# An antibody Fv on a VOC-domain protein: what the modelled interface asks for

The target is a VOC domain-containing protein from the bacterial genus Allobranchiibius, and the sequence used may be one domain of it. VOC stands for vicinal oxygen chelate, a superfamily that includes many metal-dependent enzymes. The binder is an antibody Fv, a paired VH and VL. The structures and the outcomes below are all computed; no change in binding has been measured.

Target sequence: MTQNTEPHAIQGAPSYIELGVEDADRARAFYGALFGWRMNGAAGPGQASTGGLNIGIHDHDPSSLLEVFFTVHDLDSAIAKVAELGGRIVGDIHAESAEFGRWVECDDDQGVRFGLRQPAG

Starting design, VH and VL: VH: QVQLQQSGAELVRPGTSVKMSCKAAGYNLQYGILGWIKQRPGHGLEWIGDILIYFGIVNYNEKFKVKATLTADTSSVTAYMQLSSLTSEDSAIYYCTRNYKYLLDYWGQGTLVTVSA VL: DIVMTQSPSSLAMSVGQKVTLSCKSSQSLDNSNGRKAYLAWYQQKPGQSPKMLVYFVSYRASGVPDRFIGSGSGTDFTLTISSVQAEDLADYFCQQTKRFPLTFGAGTKLELK

Predicted structure:
């Protein structure tokens, strides 16, 4: 079992970027050739480590956008605060994964999409 | 996979209140968002509001903010809507829905409310 | 609020004919890069709840037949049924999925001759 070695994250710091594409294998080839990204796994969706900030690639994403996730120390408190500040929770609250922790997608009070994550460890 | 089961039809008098329910079945739906839609017979759909079940956080369409009160019970994964001060304009079918990034991908069977003197 | 306008309000067609339904929004529904737009279509058969047919303009929901073709961008959108079947008798609603509050068109009733 490998411990999560993600850097100790500061509240509010961007800590993950999700790249939504239609074809993850094409994205692996493109960004591998362009940036030399080392992706986990052999094919399909996965993550690249860039020496500081992880980039996730998932496929079958009709939005074809980048999405930034910000670290929070307490996701439940952050969710309540988003609502208090006039933002919205727009997706499901994901309980926890070993790779990502607990997370949720939000819109700010002007409709800008972002993510919140509470790292697992 | 997701099923939304709504409470039965209501025949009520003007000036009273009615409370209806929507029970959700499916994996981890207590962490999701359930919404309510009004449909008057033969005409369009109006979004009333939604609720993030686990936290009880509610978003209202401003048009319905006084008329409707949304609540939820996390343990039973059930959303509730109460309509107050009923008039004939409140006679409609009310649907509960799963709201995921503004997409309404699952719908309950609807609750018919008839306001009649 | 983003106002959604559908036309026609009703339409009568024979089985096998091509049908085109119009939906217009009061504001652009394009995403930030202009490649996608935030529009969904719902079908409601008589006596049933609405069912999502199409999202992001042109992506069919699971189990939706190929004859349902969504298109458009900006403020102008269409749902095309390439060869109408008897089971397509329904009301059809468009919805913007771009911003709060959620808003719908008034619907188009498809009737079969």
């Amino acid at each position: 079992m490998t411990q999560n070695t993600e850097p100790h994250a500061i509240q509010g710091a961007p800590s993950y970027i999700e790249l939504g594409v239609e074809d993850a294998d094409r994205a692996r080839a493109f960004y591998g050739a362009l940036f030399g990204w080392r992706m986990n796994g052999a094919a399909g969706p996965g993550q690249a480590s860039t020496g500081g900030l992880n980039i996730g690639i998932h496929d079958h994403d009709p939005s074809s956008l980048l999405e930034v996730f910000f670290t929070v120390h307490d996701l439940d408190s952050a969710i309540a605060k988003v609502a208090e500040l006039g933002g919205r929770i727009v997706g499901d609250i994901h309980a926890e994964s070993a790779e990502f922790g607990r997370w949720v997608e939000c819109d700010d009070d002007q409709g800008v999409r972002f993510g919140l994550r509470q790292p697992a460890g | 996979q997701v099923q939304l089961q709504q409470s039965g039809a209501e025949l009520v008098r003007p000036g009273t209140s009615v409370k209806m329910s929507c029970k959700a079945a499916g994996y981890n739906l207590q962490y999701g968002i359930l919404g309510w839609i009004k449909q008057r017979p033969g005409h369009g759909l109006e979004w009333i509001g939604d609720i993030l079940i686990y936290f009880g956080i509610v978003n209202y369409n401003e048009k319905f903010k006084v008329k409707a009160t949304l609540t939820a019970d996390t343990s039973s994964v059930t959303a509730y809507m109460q309509l107050s001060s009923l008039t004939s304009e409140d006679s409609a079918i009310y649907y509960c829905t799963r709201n995921y990034k503004y997409l309404l991908d699952y719908w309950g069977q609807g609750t018919l409310v008839t306001v009649s003197a | 609020d983003i106002v959604m306008t559908q036309s026609p309000s009703s339409l009568a067609m024979s089985v096998g004919q091509k049908v085109t339904l119009s939906c217009k929004s009061s504001q652009s529904l394009d995403n930030s890069n202009g490649r996608k737009a935030y529009l969904a279509w719902y079908q409601q058969k008589p006596g049933q709840s609405p069912k999502m047919l199409v999202y992001f303009v042109s992506y069919r929901a699971s189990g939706v037949p190929d004859r349902f073709i969504g298109s458009g961008s900006g403020t102008d959108f269409t749902l095309t049924i390439s060869s109408v079947q008897a089971e397509d008798l329904a009301d059809y609603f468009c919805q913007q999925t771009k911003r709060f509050p959620l808003t719908f068109g008034a619907g188009t009733k498809l009737e079969l001759k």

Numbering runs sequentially along each chain. Binder residues carry the prefix H: or L:, and residues without a prefix belong to the target.

The site combines a hydrophobic strip with charged surroundings. I79, A80 and A83 lie on a helix that also carries D76, and I89, V90 and I93 lie on a neighboring loop with R88, G91 and D92. Strand residues R102, E105, D107 and R113 add charge of both signs. At one edge, E22, P62, S63 and S64 form a more polar patch.

In the starting design, the heavy chain covers the strip. H:I33, H:L52, H:F55 and H:I57 supply hydrophobic contacts, while H:D50, H:R98 and H:K101 form salt bridges with R88, D92 and E105. The light chain sits mainly over P62 to S64. Each trial below is compared with the baseline, meaning the best design so far.

## The loop from R88 to D92

Trial 1 combines H:G32A in CDR-H1 with H:Y102H in CDR-H3. It is inferior by the score, and the baseline stays. H:G32 has only a marginal contact with D92, but H:Y102 hydrogen-bonds to R88 and D107 and lies against V90. The model does not place either new side chain with confidence. Histidine is smaller than tyrosine and lacks its phenol, so lost contacts at 102 may contribute.

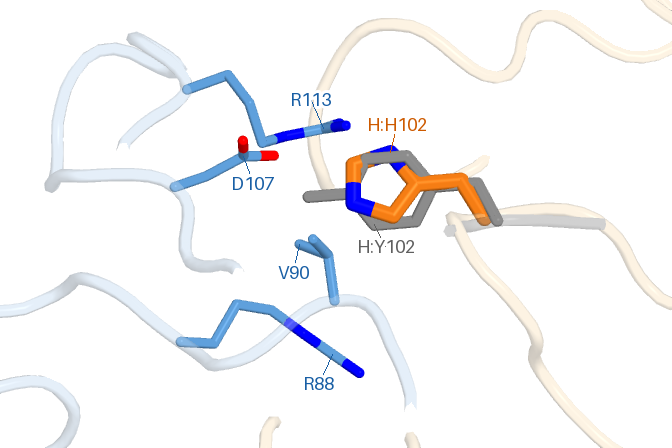
Close-up of H:Y102H with target residues R88, V90, D107 and R113; the old side chain is gray, the new one orange and the target blue. Each close-up shows one of several predicted models, with close polar atoms joined by dashes; only those that persist from model to model count as bonds in the text.

Trial 2 combines H:G32K with H:N99E. It ranks higher and becomes the baseline. H:K32 forms a salt bridge with D92, where glycine had no side chain to offer. H:E99 settles against nothing on the target, and H:N99 had only grazed V90. The new charge pair with D92 is a likely reason for the gain, though the two edits are not separated here.

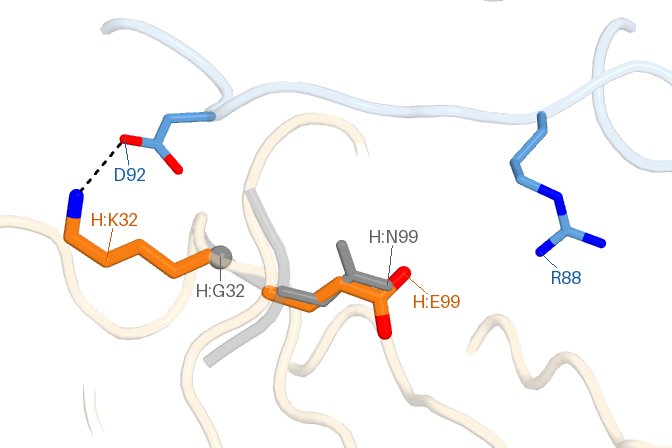
Close-up of H:G32K and H:N99E, with target residues R88 and D92.

Trial 3 combines H:N59Y in CDR-H2 with H:Y100N in CDR-H3. It ranks level with the baseline, which stays. H:N59 rests on R88; H:Y59 keeps that contact, reaches G87 and hydrogen-bonds to its backbone. H:Y100 lies against G91 and D92, whereas H:N100 makes only slight contact there. The larger side chain at 59 may offset the smaller one at 100, but the pair cannot show this directly.

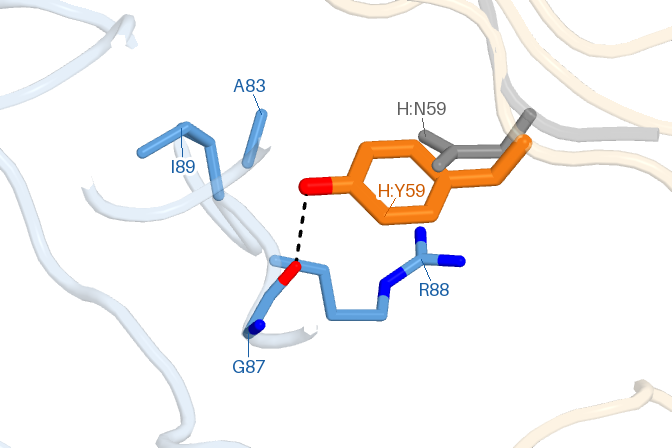
Close-up of H:N59Y, with target residues A83, G87, R88 and I89.

## The helix face and the light-chain edge

Trial 4 combines H:F55L in CDR-H2 with L:K36N in CDR-L1. It is predicted to strengthen binding and becomes the baseline. H:F55 touches D76, I79 and I93; H:L55 gives up I93 but keeps the other two. L:K36 has only loose contact with the P62 edge, while L:N36 lies against P62 and hydrogen-bonds to its backbone. Nearby, H:Y54 gains a hydrogen bond to D76. A compact polar side chain may suit the P62 edge, but the credit remains shared.

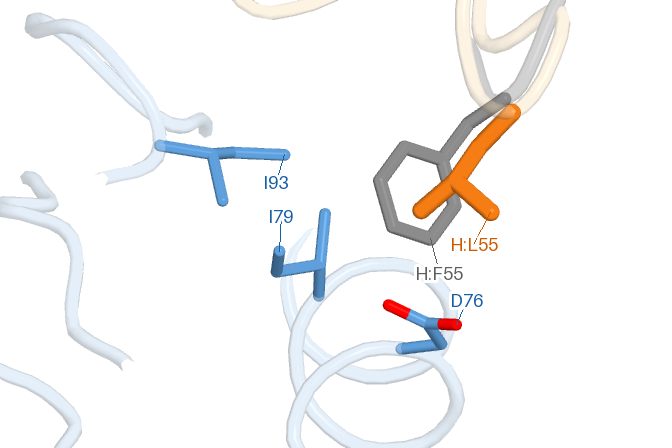
Close-up of H:F55L, with target residues D76, I79 and I93.

Trial 5 combines H:V58T in CDR-H2 with H:Y100D in CDR-H3. It is predicted to be harmful, so the baseline stays. Position 58 has no lasting contact with the target before or after. At position 100, the tyrosine's contacts with G91 and D92 give way to an aspartate close to D92. Repulsion between these two negative charges is the probable cause.

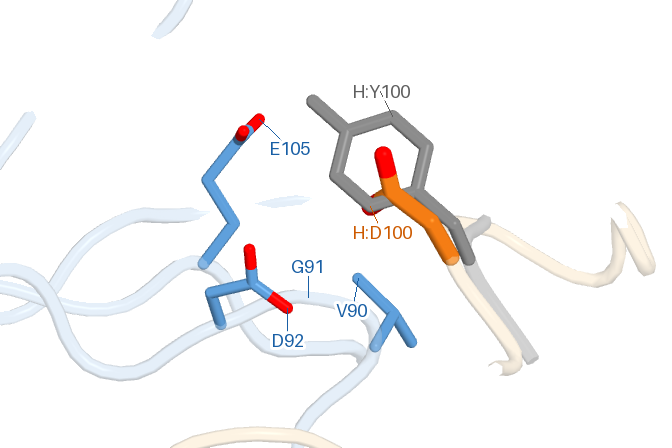
Close-up of H:Y100D, with target residues V90, G91, D92 and E105.

Trial 6 combines H:I57W in CDR-H2 with L:F100Y in CDR-L3. It ranks far lower, and the baseline stays. The direct contacts do not forecast such a large drop: H:W57 still covers I79 and A80, and L:Y100 stays on R88 and adds a hydrogen bond to it. However, H:L55 loses its contacts with D76 and I79. The bulk of tryptophan may disturb its neighbor, although the light-chain edit is not cleared.

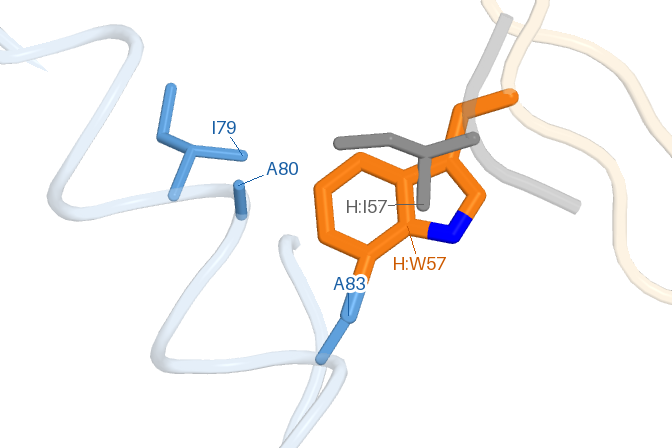
Close-up of H:I57W, with target residues I79, A80 and A83.

## CDR-H1 and CDR-H3 against the charged loop

Trial 7 combines H:K32N with H:N59Q. It is predicted to weaken binding, and the baseline stays. H:K32 holds D92 through a salt bridge; H:N32 replaces this with a hydrogen bond. H:Q59 sits more firmly on R88 than H:N59 does. Asparagine carries no charge to pair with D92, which plausibly accounts for the loss, though the change at 59 could contribute.

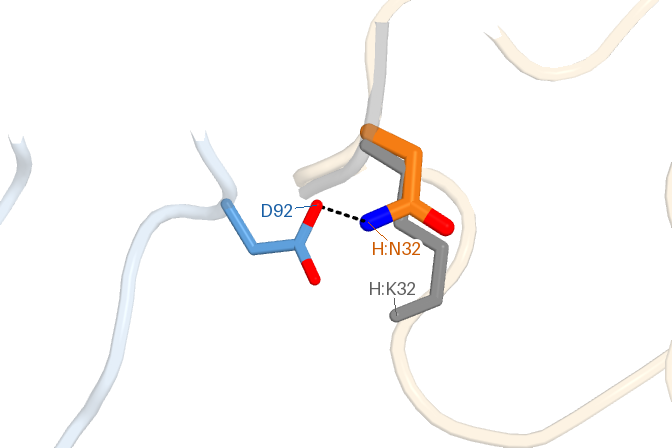
Close-up of H:K32N, with target residue D92.

Trial 8 combines H:Y31E in CDR-H1 with H:K101S in CDR-H3. It ranks lower than the baseline, which stays. H:E31 retains the backbone hydrogen bond to I93 and the contact with that residue, then adds a salt bridge with R102. H:S101 keeps only the backbone hydrogen bond to V90, losing the lysine's contact with V90 and its salt bridge with E105. The small, neutral serine probably costs more than the new glutamate returns.

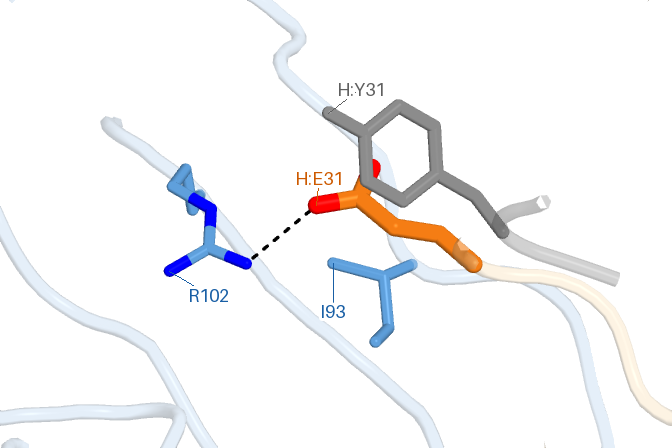
Close-up of H:Y31E, with target residues I93 and R102.

Trial 9 combines H:N59G with H:Y100L. It is predicted to be harmless but no improvement, and the baseline stays. H:N59 has little contact with R88, and H:G59 has none. H:L100 still covers G91 but no longer lies against D92. Leucine's nonpolar bulk may replace enough of the tyrosine's contact, while aspartate at the same position brought a repelling charge.

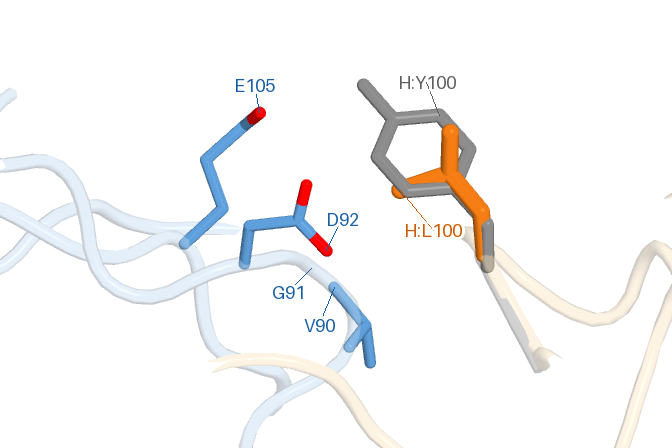
Close-up of H:Y100L, with target residues V90, G91, D92 and E105.

Trial 10 combines H:E99Q in CDR-H3 with L:P101T in CDR-L3. It is superior by the score and becomes the baseline. Neither position has a lasting target contact before or after. Elsewhere, H:Y102 gains contact with R88, while L:Y59 loses its hydrogen bond to E22. These contacts do not explain the gain, and neither edit can be given the credit.

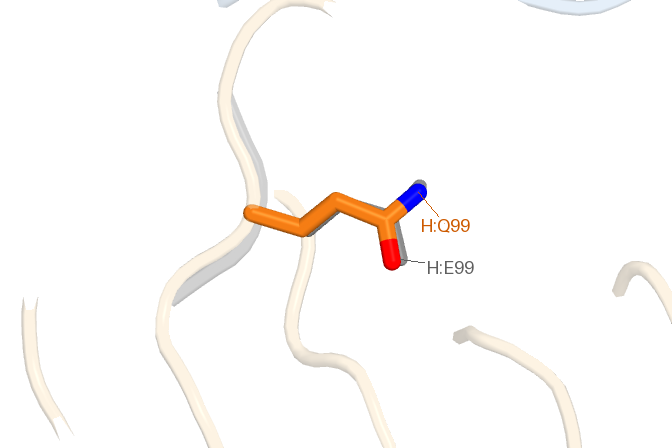
Close-up of H:E99Q, with no target residue close enough to be drawn.

## From D76 across the hydrophobic strip

Trial 11 combines H:Y54I in CDR-H2 with L:S32D in CDR-L1. It is inferior by the score, and the baseline stays. H:Y54 hydrogen-bonds to D76 and lies against both D76 and I93; H:I54 keeps only a faint contact with I93. L:S32 has a slight contact with L65, which L:D32 loses. Isoleucine has no hydroxyl group with which to replace the tyrosine's hydrogen bond, a likely part of the loss.

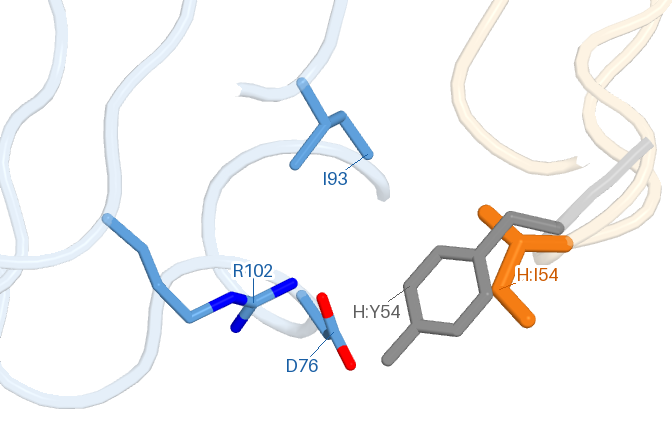
Close-up of H:Y54I, with target residues D76, I93 and R102.

Trial 12 combines H:K101V with L:N36L. It is predicted to be harmful, leaving the baseline in place. H:V101 preserves the backbone hydrogen bond and the contact with V90, but not the salt bridge with E105. L:L36 spreads over P62 and S63 but loses the asparagine's hydrogen bond to the P62 backbone. Both edits replace a polar interaction with a nonpolar side chain, and either loss could matter.

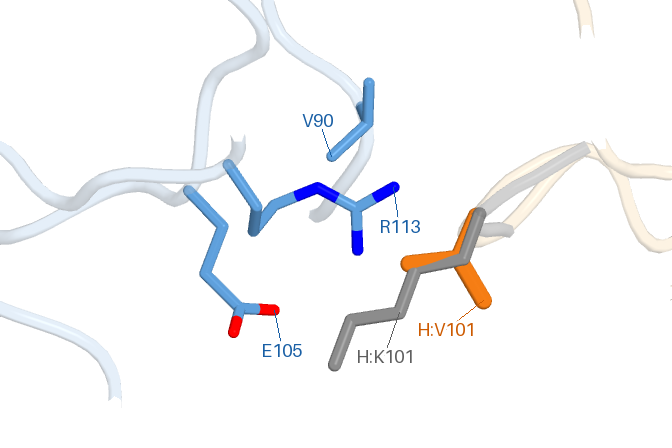
Close-up of H:K101V, with target residues V90, E105 and R113.

Trial 13 combines H:L52R in CDR-H2 with L:F56V in CDR-L2. It ranks far lower, and the baseline stays. H:L52 lies against I89 and I93, and L:F56 against P62 and S63. The model settles on no clear position for either replacement. A charged arginine is probably a poor match for the two isoleucines, but the smaller valine may also contribute.

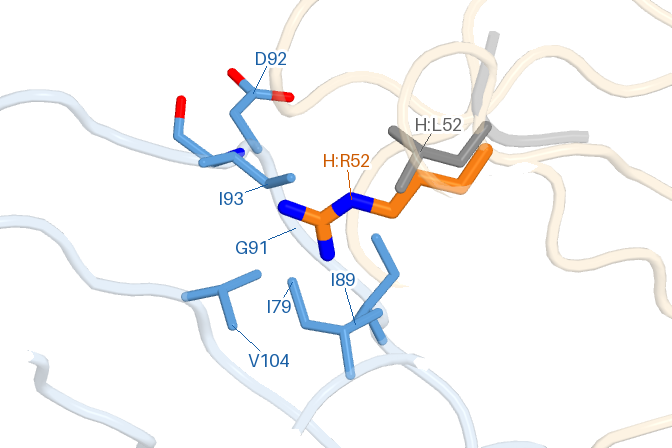
Close-up of H:L52R, with the variant laid onto the earlier design's pose and target residues I79, I89, G91, D92, I93 and V104.

Trial 14 combines H:Y54F with H:R98K in CDR-H3. It is predicted to weaken binding, and the baseline stays. H:F54 still lies against D76 but loses the hydrogen bond and the contact with I93. H:K98 preserves the salt bridge with D92. The missing hydroxyl at 54 is the more visible loss, in keeping with the isoleucine trial, though the change at 98 may not be neutral.

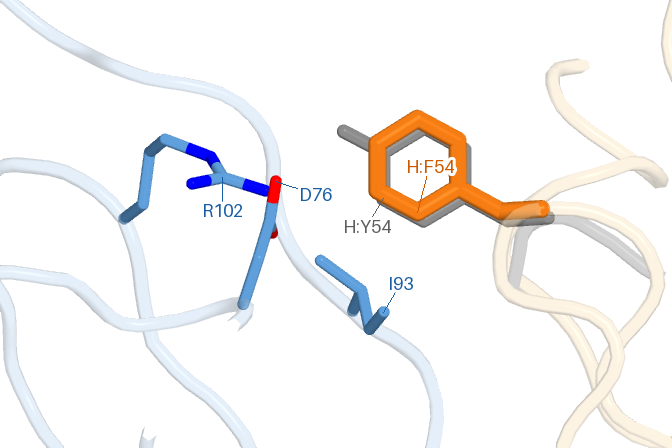
Close-up of H:Y54F, with target residues D76, I93 and R102.

Trial 15 combines H:L55G with L:S32T. It ranks lower, so the baseline stays. H:L55 covers D76 and I79, and H:G55 reaches neither. L:T32 loses the slight contact that L:S32 has with L65. Glycine has no side chain to fill the leucine's place, which is the likeliest source of the loss.

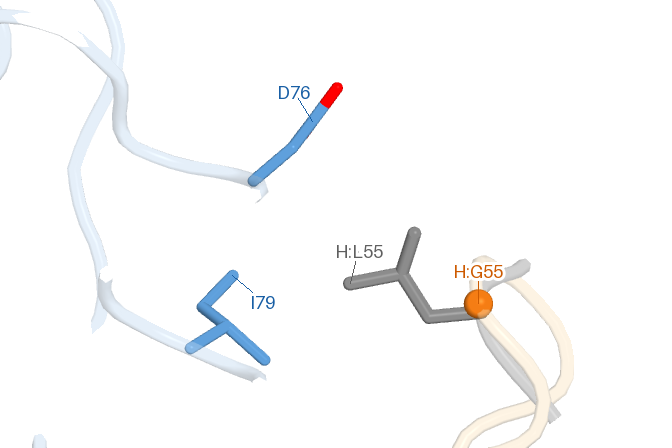
Close-up of H:L55G, with target residues D76 and I79.

Trial 16 combines H:I33H in CDR-H1 with L:F100I in CDR-L3. It is inferior by a wide margin, and the baseline stays. H:I33 rests on I89 and V90; H:H33 keeps only I89. L:I100 still covers R88. The salt bridge between H:R98 and D92 also disappears. Histidine is more polar than isoleucine and probably suits this hydrophobic spot less well, but the edits are not separated.

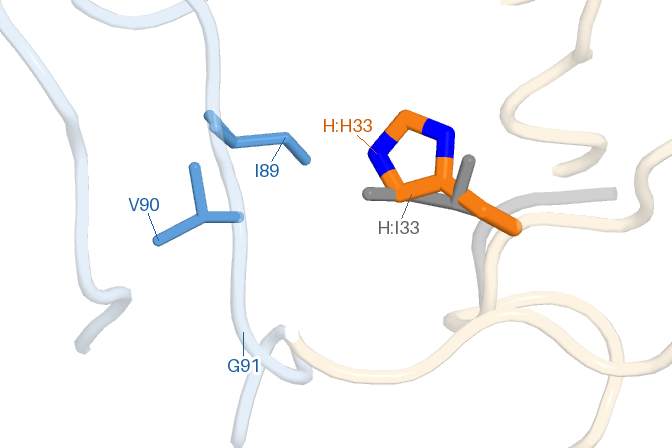
Close-up of H:I33H, with target residues I89, V90 and G91.

## The interface as a whole

The overall best is the design from trial 10, which ranks far above the start. It carries H:G32K, H:F55L, H:N99Q, L:K36N and L:P101T.

Final design, VH and VL: VH: QVQLQQSGAELVRPGTSVKMSCKAAGYNLQYKILGWIKQRPGHGLEWIGDILIYLGIVNYNEKFKVKATLTADTSSVTAYMQLSSLTSEDSAIYYCTRQYKYLLDYWGQGTLVTVSA VL: DIVMTQSPSSLAMSVGQKVTLSCKSSQSLDNSNGRNAYLAWYQQKPGQSPKMLVYFVSYRASGVPDRFIGSGSGTDFTLTISSVQAEDLADYFCQQTKRFTLTFGAGTKLELK

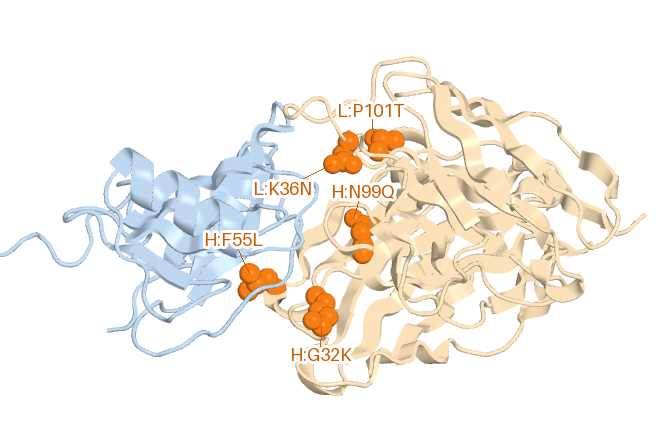
The whole final complex, with the target pale blue, the binder pale orange and the side chains that differ from the start as orange spheres.

The predictions favor a hydrophobic heavy-chain core facing I79, A80, I89, V90 and I93. H:I33, H:L52, H:L55 and H:I57 fill this role. Medium-sized aliphatic side chains look suitable, whereas histidine at 33, arginine at 52, glycine at 55 and tryptophan at 57 all appear in losing trials. Each had a partner edit, so these are strong hints rather than isolated effects.

Around that core, charge and polarity need to match. Lysine at H:32 suits D92, and H:K101 appears valuable for joining contact with V90 to a salt bridge with E105. At H:54, tyrosine is favored over both isoleucine and phenylalanine, consistent with a role for its hydrogen bond to D76. H:Y102 is best kept, given its contacts with R88, V90 and D107. H:100 tolerates asparagine or leucine in the trials that rank level, but a negative charge beside D92 is best avoided.

On the light chain, asparagine at L:36 suits the P62 backbone better than the evidence suggests leucine does, and L:F56 is a sensible residue to retain. L:F100 lies against R88, but its replacements were tested only beside disruptive heavy-chain edits, so its own importance is unresolved. H:59 looks permissive, since tyrosine and glycine both appear in level trials. The benefit of the H:E99Q and L:P101T pair remains unexplained by contacts.